Tuning a minibinder against a firefly telomere protein

The target is telomeric repeat-binding factor 2-interacting protein 1 from Lampyridae, the fireflies. The sequence used here may be a single domain of it.

Target sequence: MSGYRPPYTIKEEKLILKYIIKHQGYYQLRGRKFWVQMEESLPGERTWQSMKEHFRKQMIPNIANPLYNLSSKEISFIRDGYKVSANDGNDAKQTKYPARNLDEYMTSDESD

The binding site spans helices and loops, mixing aromatic rings with charged side chains. Facing it is a 71-residue minibinder with three helices.

Starting binder: SQELKAERAVKKIERALIKAKNMGLSPKQIIQLHEDLADRFQKENKFSEEIEPLFGYQSIEVLHNILKAMQ

Predicted structure:
Amino acid sequence: MSGYRPPYTIKEEKLILKYIIKHQGYYQLRGRKFWVQMEESLPGERTWQSMKEHFRKQMIPNIANPLYNLSSKEISFIRDGYKVSANDGNDAKQTKYPARNLDEYMTSDESD
Amino acid sequence: SQELKAERAVKKIERALIKAKNMGLSPKQIIQLHEDLADRFQKENKFSEEIEPLFGYQSIEVLHNILKAMQ
């Protein structure tokens, strides 16, 4: 019934890339939430799981493919964002930082 | 103007991320802090559909540069 899924096309891959760039998702590519939102937004029937796995296996290693028509800056953002996220690829959990209030990071006034 | 508010918000984000780096936060902690700050400033300023992408682009560029400097 459906162990088969058709190969991704360049058109489909470019839709994924356009979504990443439009939503500035460079640092959310290893999480679940961003891909779920992409599935809800993009046309077609690819699941968030399929798109995330295809991105990991095929797209990121070949991100400089000229058919993607990405600028050097866009390639850098996507590649570097994915790389920096590598050691935390299994969590939907928020990474904690030491603060109870965001203002603790913004209390430095401009005279500093 | 909304553009000036976005520029000011980006500068505040930059200072906060630099402070977090100096406090020894990991790259992943800094990424999460950026997401929370960007969300907060968008909600506070209610940037329009015209300005929101500019704010997003400028704040992500700040994050990228800071993380790159930590390598």

At the outset, binder helix 1 lies against target Y105. Helix 2 runs past target Y97, L102 and M106, while helix 3 meets target Y27, K73, F77 and D80. All structures here are modeled, so every effect on binding is a prediction rather than a measurement.

Each mutant carries swaps in the binder and is compared with the current lead, the best design so far, beginning with the starting sequence.

1. What does Q32K+Y57N do to the starting design? Result: The mutant is predicted to bind better and becomes the current lead. Binder K32 rests against target Y97, as the glutamine did. At binder position 57, the tyrosine touched and hydrogen-bonded to target K73, whereas the shorter asparagine bonds to target Q24. Binder H64 loses its hydrogen bond to target S76. A small polar residue may suit position 57, though the gain belongs to the pair.

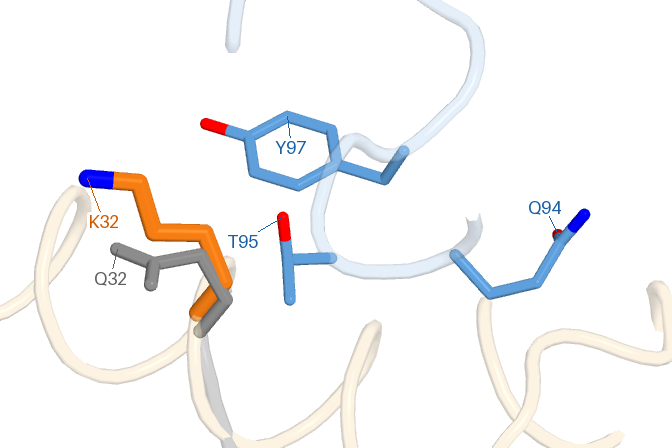
Q32K beside target Q94, T95 and Y97, with the old side chain gray, the new one orange and target residues blue. Here and below, any dashes link polar atoms that lie close in one sampled model; the text goes by what most predictions agree on, which may be fewer bonds.

2. How does L67V+Q71M, near the binder's C-terminus, fare? Result: Predicted affinity is higher, and both swaps are kept. Binder L67 leaned on target Y27, while the valine meets target V84. Binder Q71 had no stable partner, but methionine lies along target D80, K83 and V84. Binder H64 also regains its bond to target S76, and binder E61 settles against target K73. Nonpolar cover for target V84, from either swap or both, is a plausible benefit.

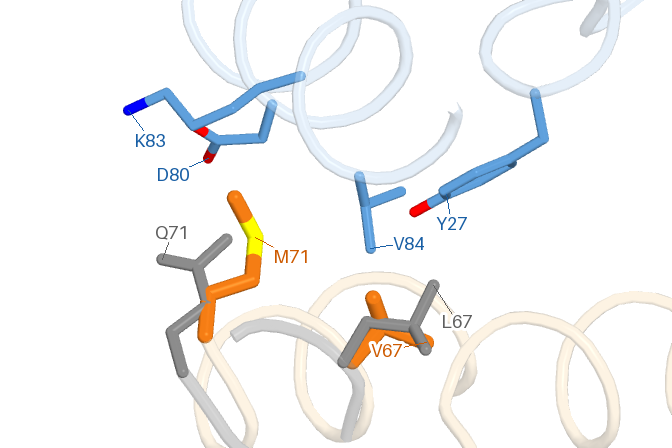
L67V and Q71M with target Y27, D80, K83 and V84.

3. What happens when R15Y+R40G replaces two arginines? Result: This mutant is predicted to bind far worse, and it cannot be placed reliably on the target. Binder R15 only grazed target T107 and D109, but binder R40 lay against target L102 and formed a salt bridge with target D103. Glycine can do neither and tends to weaken helices, making it a suspect, although R15Y may contribute.

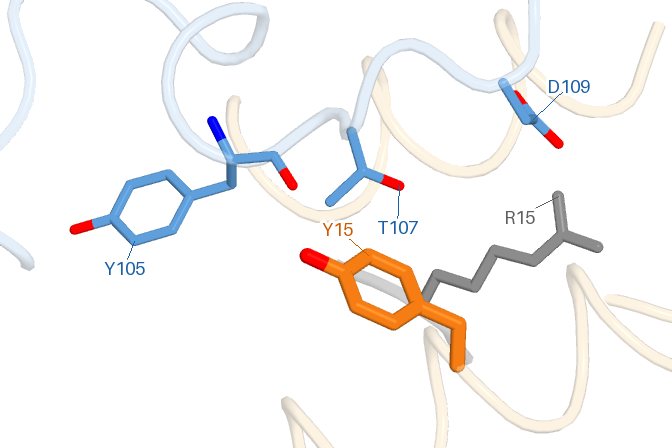
R15Y overlaid on the current lead's pose, near target Y105, T107 and D109.

4. What about R15L+L63S? Result: Predicted affinity is far lower. Binder position 15 stays peripheral, with leucine just brushing target T107. Binder L63 sat against the ring of target Y27, which serine hardly reaches. Losing that hydrophobic contact is the more visible explanation, but the swaps are not tested separately.

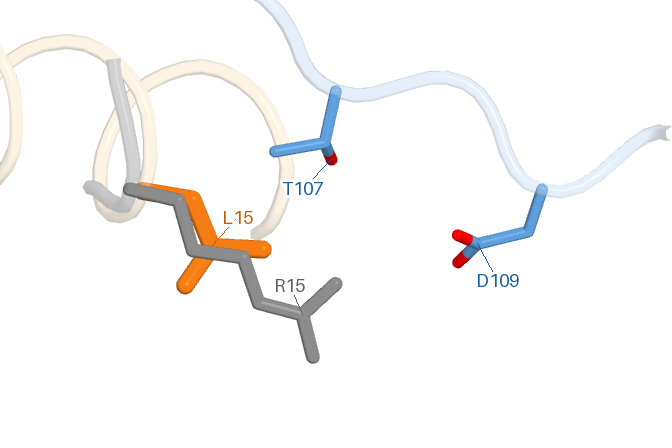
R15L near target T107 and D109.

5. Does L33I+M71Q make a difference? Result: Predicted affinity is about the same, and the current lead stays. Binder I33 keeps leucine's partners, target Y97 and Y105. Binder Q71 gives up methionine's contacts except for a faint touch on target V84. Binder L25 and D36 also stop nestling against target Y97, as does binder R40 against target L102. Unless the swaps offset each other, the methionine's contacts seem dispensable.

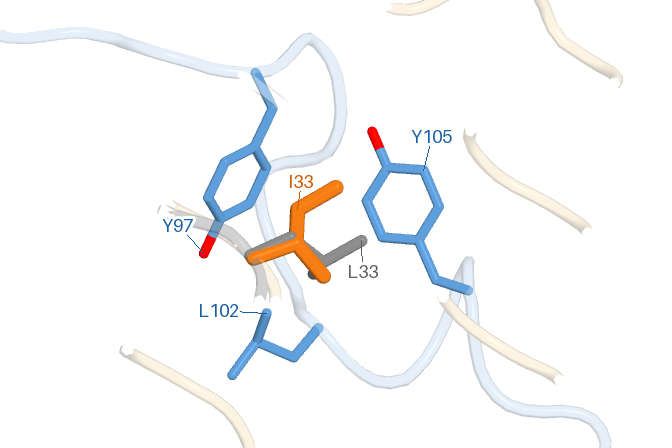
L33I among target Y97, L102 and Y105.

6. How do the larger side chains of N57F+V67L perform? Result: The pair is predicted to bind worse. Binder F57 trades the hydrogen bond to target Q24 for contact with target K73 and F77. Binder L67 keeps target V84 and adds target Y27. Meanwhile, binder I60 loses Y27 and binder E61 no longer lies against K73, so the added bulk may unsettle its neighbors.

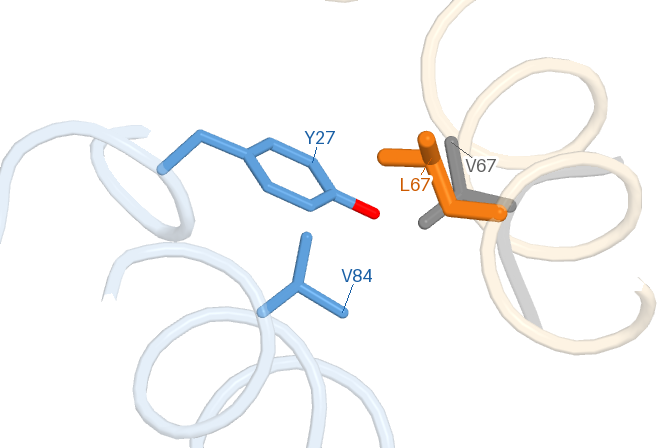
V67L with target Y27 and V84.

7. What follows from L37K+P53S? Result: Predicted affinity is much lower, with no trustworthy model of the complex. Binder L37 made a leucine-to-leucine contact with target L102, while binder P53 merely skimmed target Q24. Burying lysine's charge at a hydrophobic contact is probably costly, though the serine's share is unknown.

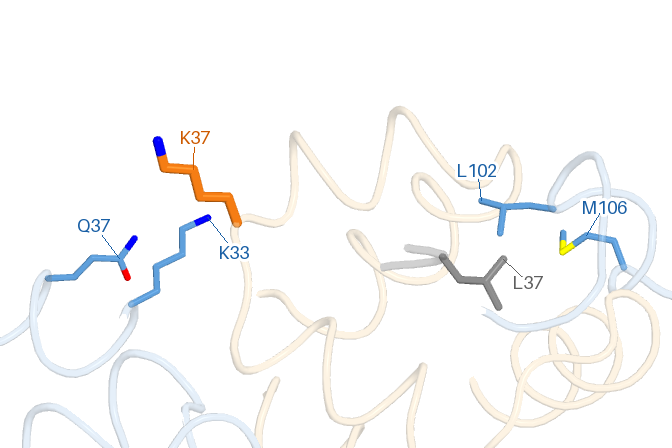
L37K superimposed on the current lead's pose, with target K33, Q37, L102 and M106.

8. What if K28L+M71K removes one lysine and adds another? Result: The mutant is predicted to bind worse. Binder K28 touched target S85 and hydrogen-bonded to the backbone of target A86. Leucine cannot make that bond and instead meets target D88 and T95. Binder K71 retains none of methionine's steady contacts, and binder E61 eases off target K73. Since M71Q was tolerated in mutant 5, the missing backbone bond may matter more.

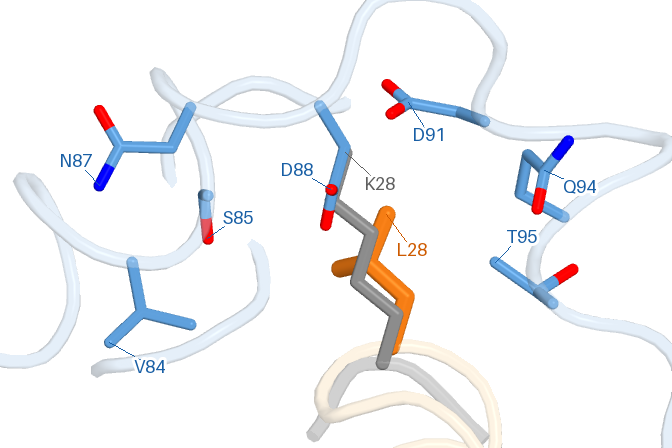
K28L with nearby target residues, including S85, D88 and T95.

9. How does helix 1 respond to A16L+A20L? Result: Predicted affinity is far lower. Both leucines touch target Y105, as the alanines did. However, binder K19 and M23 lose that ring, and K19 also loses its hydrogen bond to the backbone of target E104. The alanines apparently let the helix approach closely enough for its longer side chains to engage.

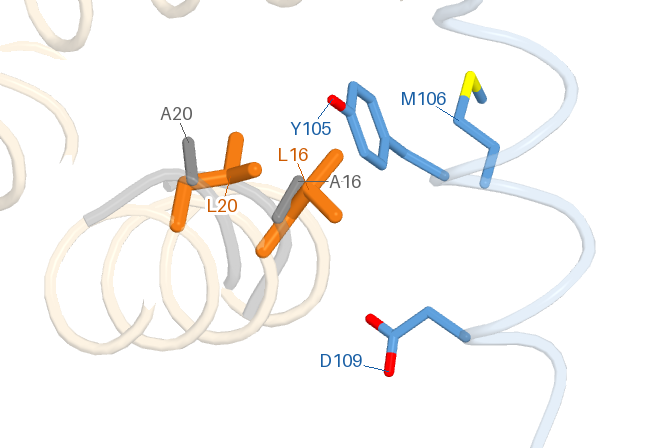
A16L and A20L beside target Y105, M106 and D109.

10. What do the aromatic rings of A20Y+M23F bring? Result: This design is predicted to bind far worse, and its position on the target is uncertain. Binder A20 and M23 both bordered target Y105. Aromatic rings can stack favorably, but they need room, and these probably crowd an already close fit.

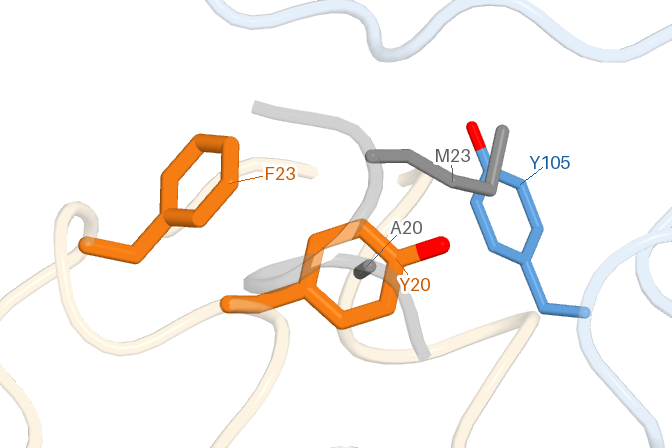
A20Y and M23F mapped onto the current lead's pose around target Y105.

11. What is the effect of K5E+P53A? Result: The mutant is predicted to bind better and takes over as the current lead. Binder position 5 has no lasting target contact either way, and position 53 still only brushes target Q24. Binder E61 keeps its salt bridge to target K73 but sits less snugly against it. The contacts do not explain the gain. Alanine might steady helix 3, or glutamate might favor the N-terminal end of helix 1.

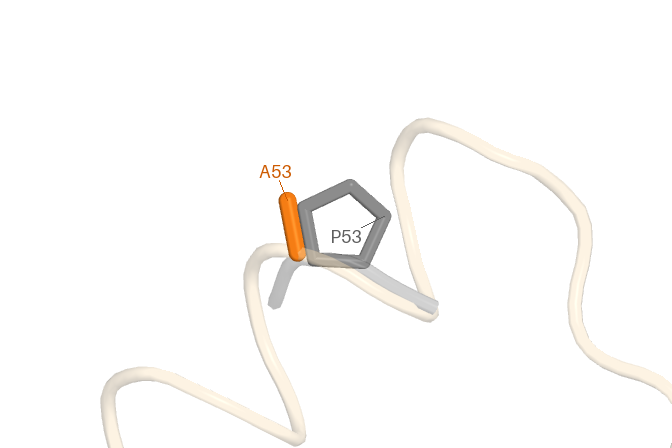
P53A, with no target residue close enough to be drawn.

12. How does Q29M+G56N compare? Result: Predicted affinity is far lower, and no dependable binding arrangement emerges. Binder Q29 hydrogen-bonded to the backbone of target K96 and rested on target Y97, whereas binder G56 scarcely reached target Q24. Methionine lacks glutamine's amide, so a lost backbone bond is a likely cost.

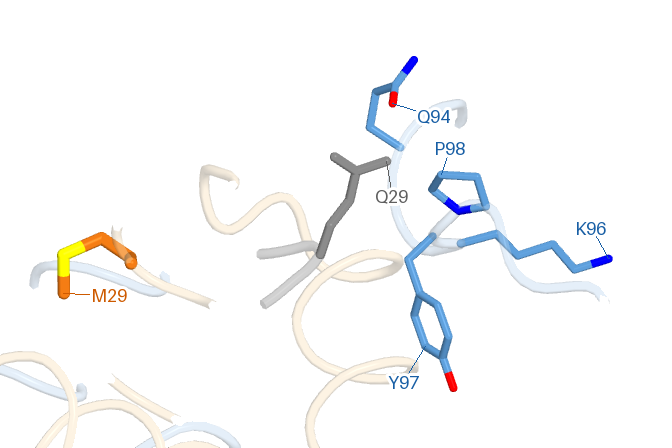
Q29M placed in the current lead's pose, beside target Q94, K96, Y97 and P98.

13. And with a different partner swap, in Q29M+N65D? Result: It too is predicted to bind far worse, again without a reliable placement. Binder N65 had no consistent contact with the target. Two large drops sharing Q29M point toward the glutamine and its bond to target K96, although that swap is never tested alone.

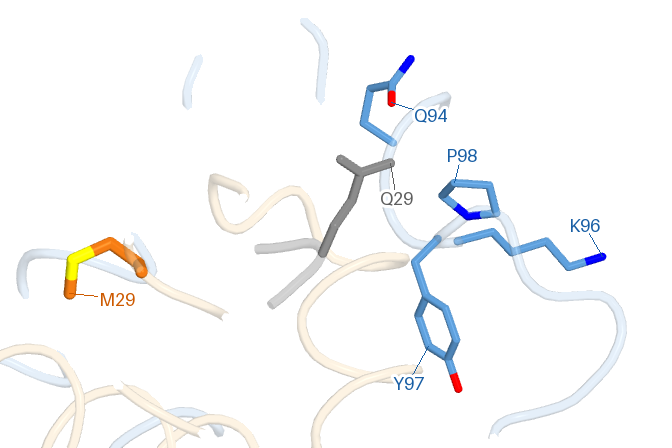
Q29M from this mutant, overlaid on the current lead's pose near target Q94, K96, Y97 and P98.

14. What comes of combining L33I+N57F? Result: Predicted affinity is lower. Binder I33 still meets target Y97 and Y105, though binder L25 and D36 again loosen around Y97. Binder F57 loses the hydrogen bond to target Q24 and only skims that residue and target K73. Binder P27 gains contact with target V84. Because L33I was tolerated in mutant 5 and N57F also features in mutant 6, phenylalanine is the likelier cause.

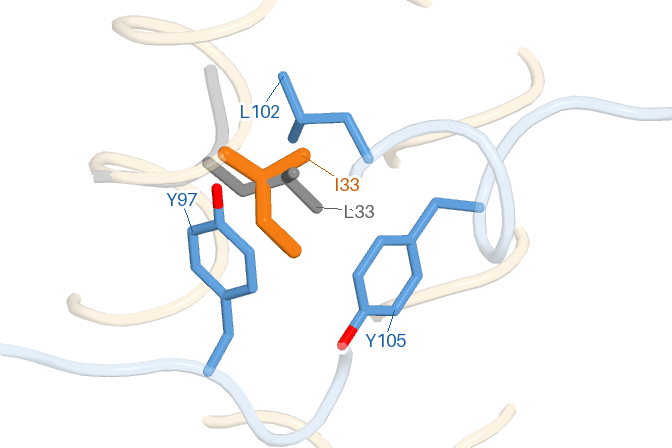
L33I next to target Y97, L102 and Y105.

15. How does L63M+V67T play out on helix 3? Result: The mutant is predicted to bind much worse. Binder M63 still touches target Y27, binder T67 still touches target V84, and binder P27 gains contact with V84 too. These contacts leave the drop unexplained. Methionine's flexibility or threonine's hydroxyl beside a nonpolar surface could carry a cost.

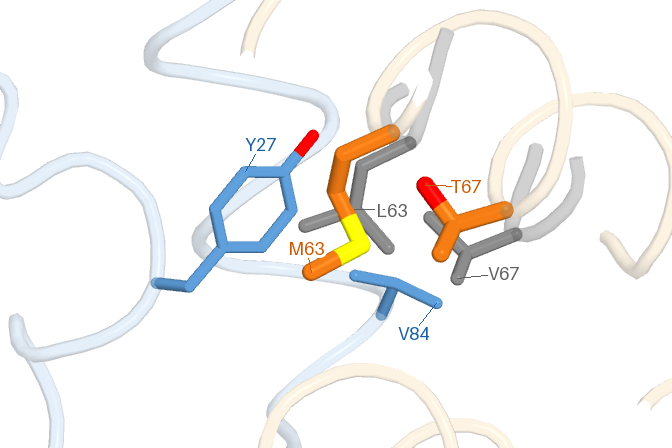
L63M and V67T with target Y27 and V84.

16. What happens when L25K+L63A replaces two leucines? Result: Predicted affinity is far lower. Binder L25, in a loop, nestled among target Y97, P98 and Y105, and lysine keeps only Y105. Binder Q29 and K32 also lose target Y97, and Q29 loses its bond to the backbone of target K96. Binder A63 no longer reaches target Y27. Both hydrophobic patches appear to suffer, so neither swap can take sole blame.

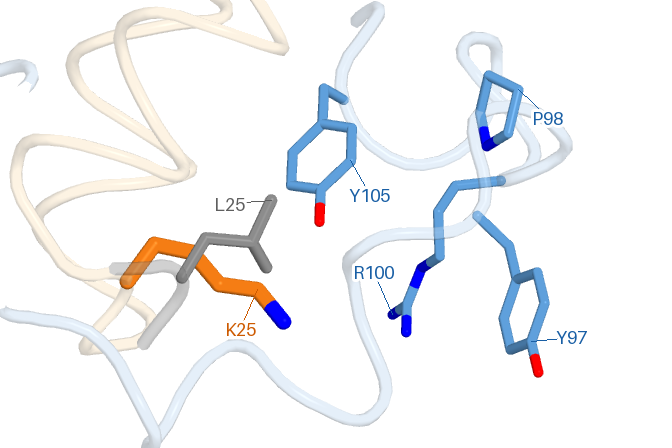
L25K near target Y97, P98, R100 and Y105.

17. Where does R15S+A20L land? Result: It is predicted to bind far worse, with no clear docking position. Binder R15 made only glancing contact with target E110, while binder A20 sat against target Y105. Crowding at position 20 would fit mutants 9 and 10. Still, every mutant lacking R15 also drops sharply, so the arginine may help, perhaps through attraction to the target's acidic tail.

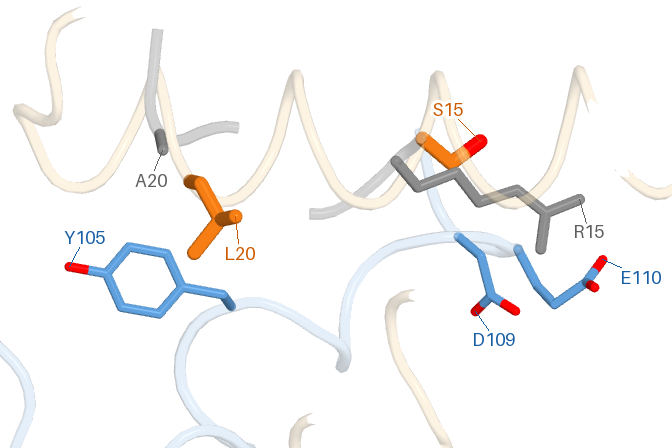
R15S and A20L superimposed on the current lead's pose, with target Y105, D109 and E110.

18. What does K19Y+L33F change? Result: Predicted affinity is much lower, and the complex cannot be modeled with confidence. Binder K19 lay along target Y105 and bonded to the backbone of target E104, while binder L33 touched both target Y97 and Y105. A rigid tyrosine may not reproduce lysine's bond, and phenylalanine may be too bulky where isoleucine was tolerated.

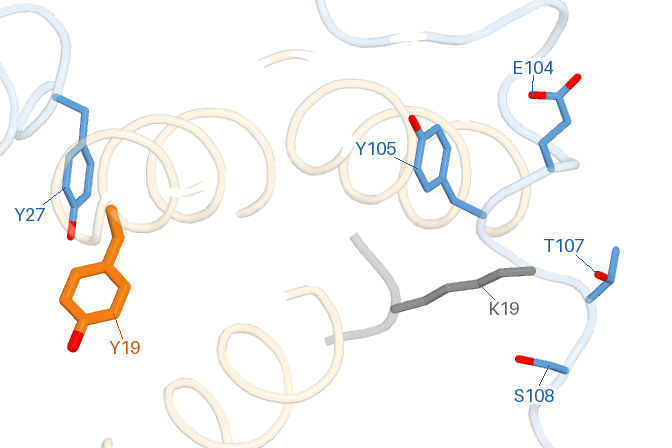
K19Y set into the current lead's pose, near target residues including E104, Y105 and T107.

19. How does the binder take K19V+K28E? Result: This mutant is predicted to bind far worse, and its pose is unresolved. Binder K19 and K28 donated hydrogen bonds to the target backbone at E104 and A86, respectively. Neither new side chain can do that, and glutamate may also be repelled by nearby target D88.

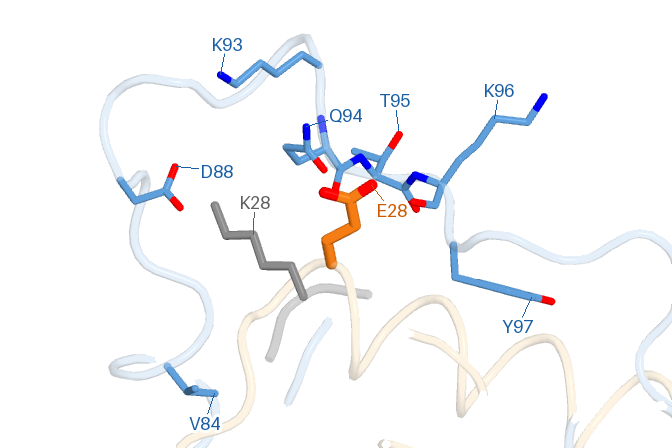
K28E overlaid on the current lead's pose, with target residues including V84, D88 and T95.

The best design overall is mutant 11, which carries K5E+Q32K+P53A+Y57N+L67V+Q71M. It is predicted to bind far better than the starting design, and its interface is modeled with confidence.

Final binder: SQELEAERAVKKIERALIKAKNMGLSPKQIIKLHEDLADRFQKENKFSEEIEALFGNQSIEVLHNIVKAMM

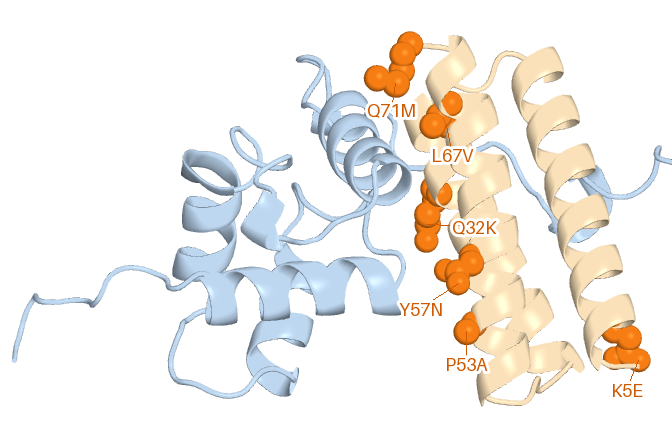
The final complex, with the target pale blue, the binder pale orange and side chains that differ from the start as orange spheres.

So what does this target want? Because the swaps come in pairs, preferences at single positions are inferences. Around target Y97 and Y105, the predictions favor a close, mostly nonpolar fit: small residues at binder positions 16 and 20, methionine at 23, leucine at 25, and leucine or isoleucine at 33. Binder L37 and F41 extend that surface over target L102 and M106. On helix 3, the favored design holds target Y27 with binder I60 and L63, and target V84 with binder V67. Binder M71 seems more negotiable.

The predictions also favor hydrogen-bond donors that reach the target backbone, namely binder K19, Q29 and probably K28, along with a small polar residue at binder position 57 for target Q24. Charged binder residues complete the interface, with D36 bonding to target Y97, and R40, E61 and K68 pairing with target D103, K73 and D80, respectively. Binder E5 and A53 are favored together despite making little or no contact.

For higher predicted affinity, avoid enlarging the alanines facing target Y105, placing an aromatic ring at binder position 57, putting a charge at 25 or 37, replacing binder L63 or the arginines at 15 and 40, and removing the side chains that bond to the target backbone.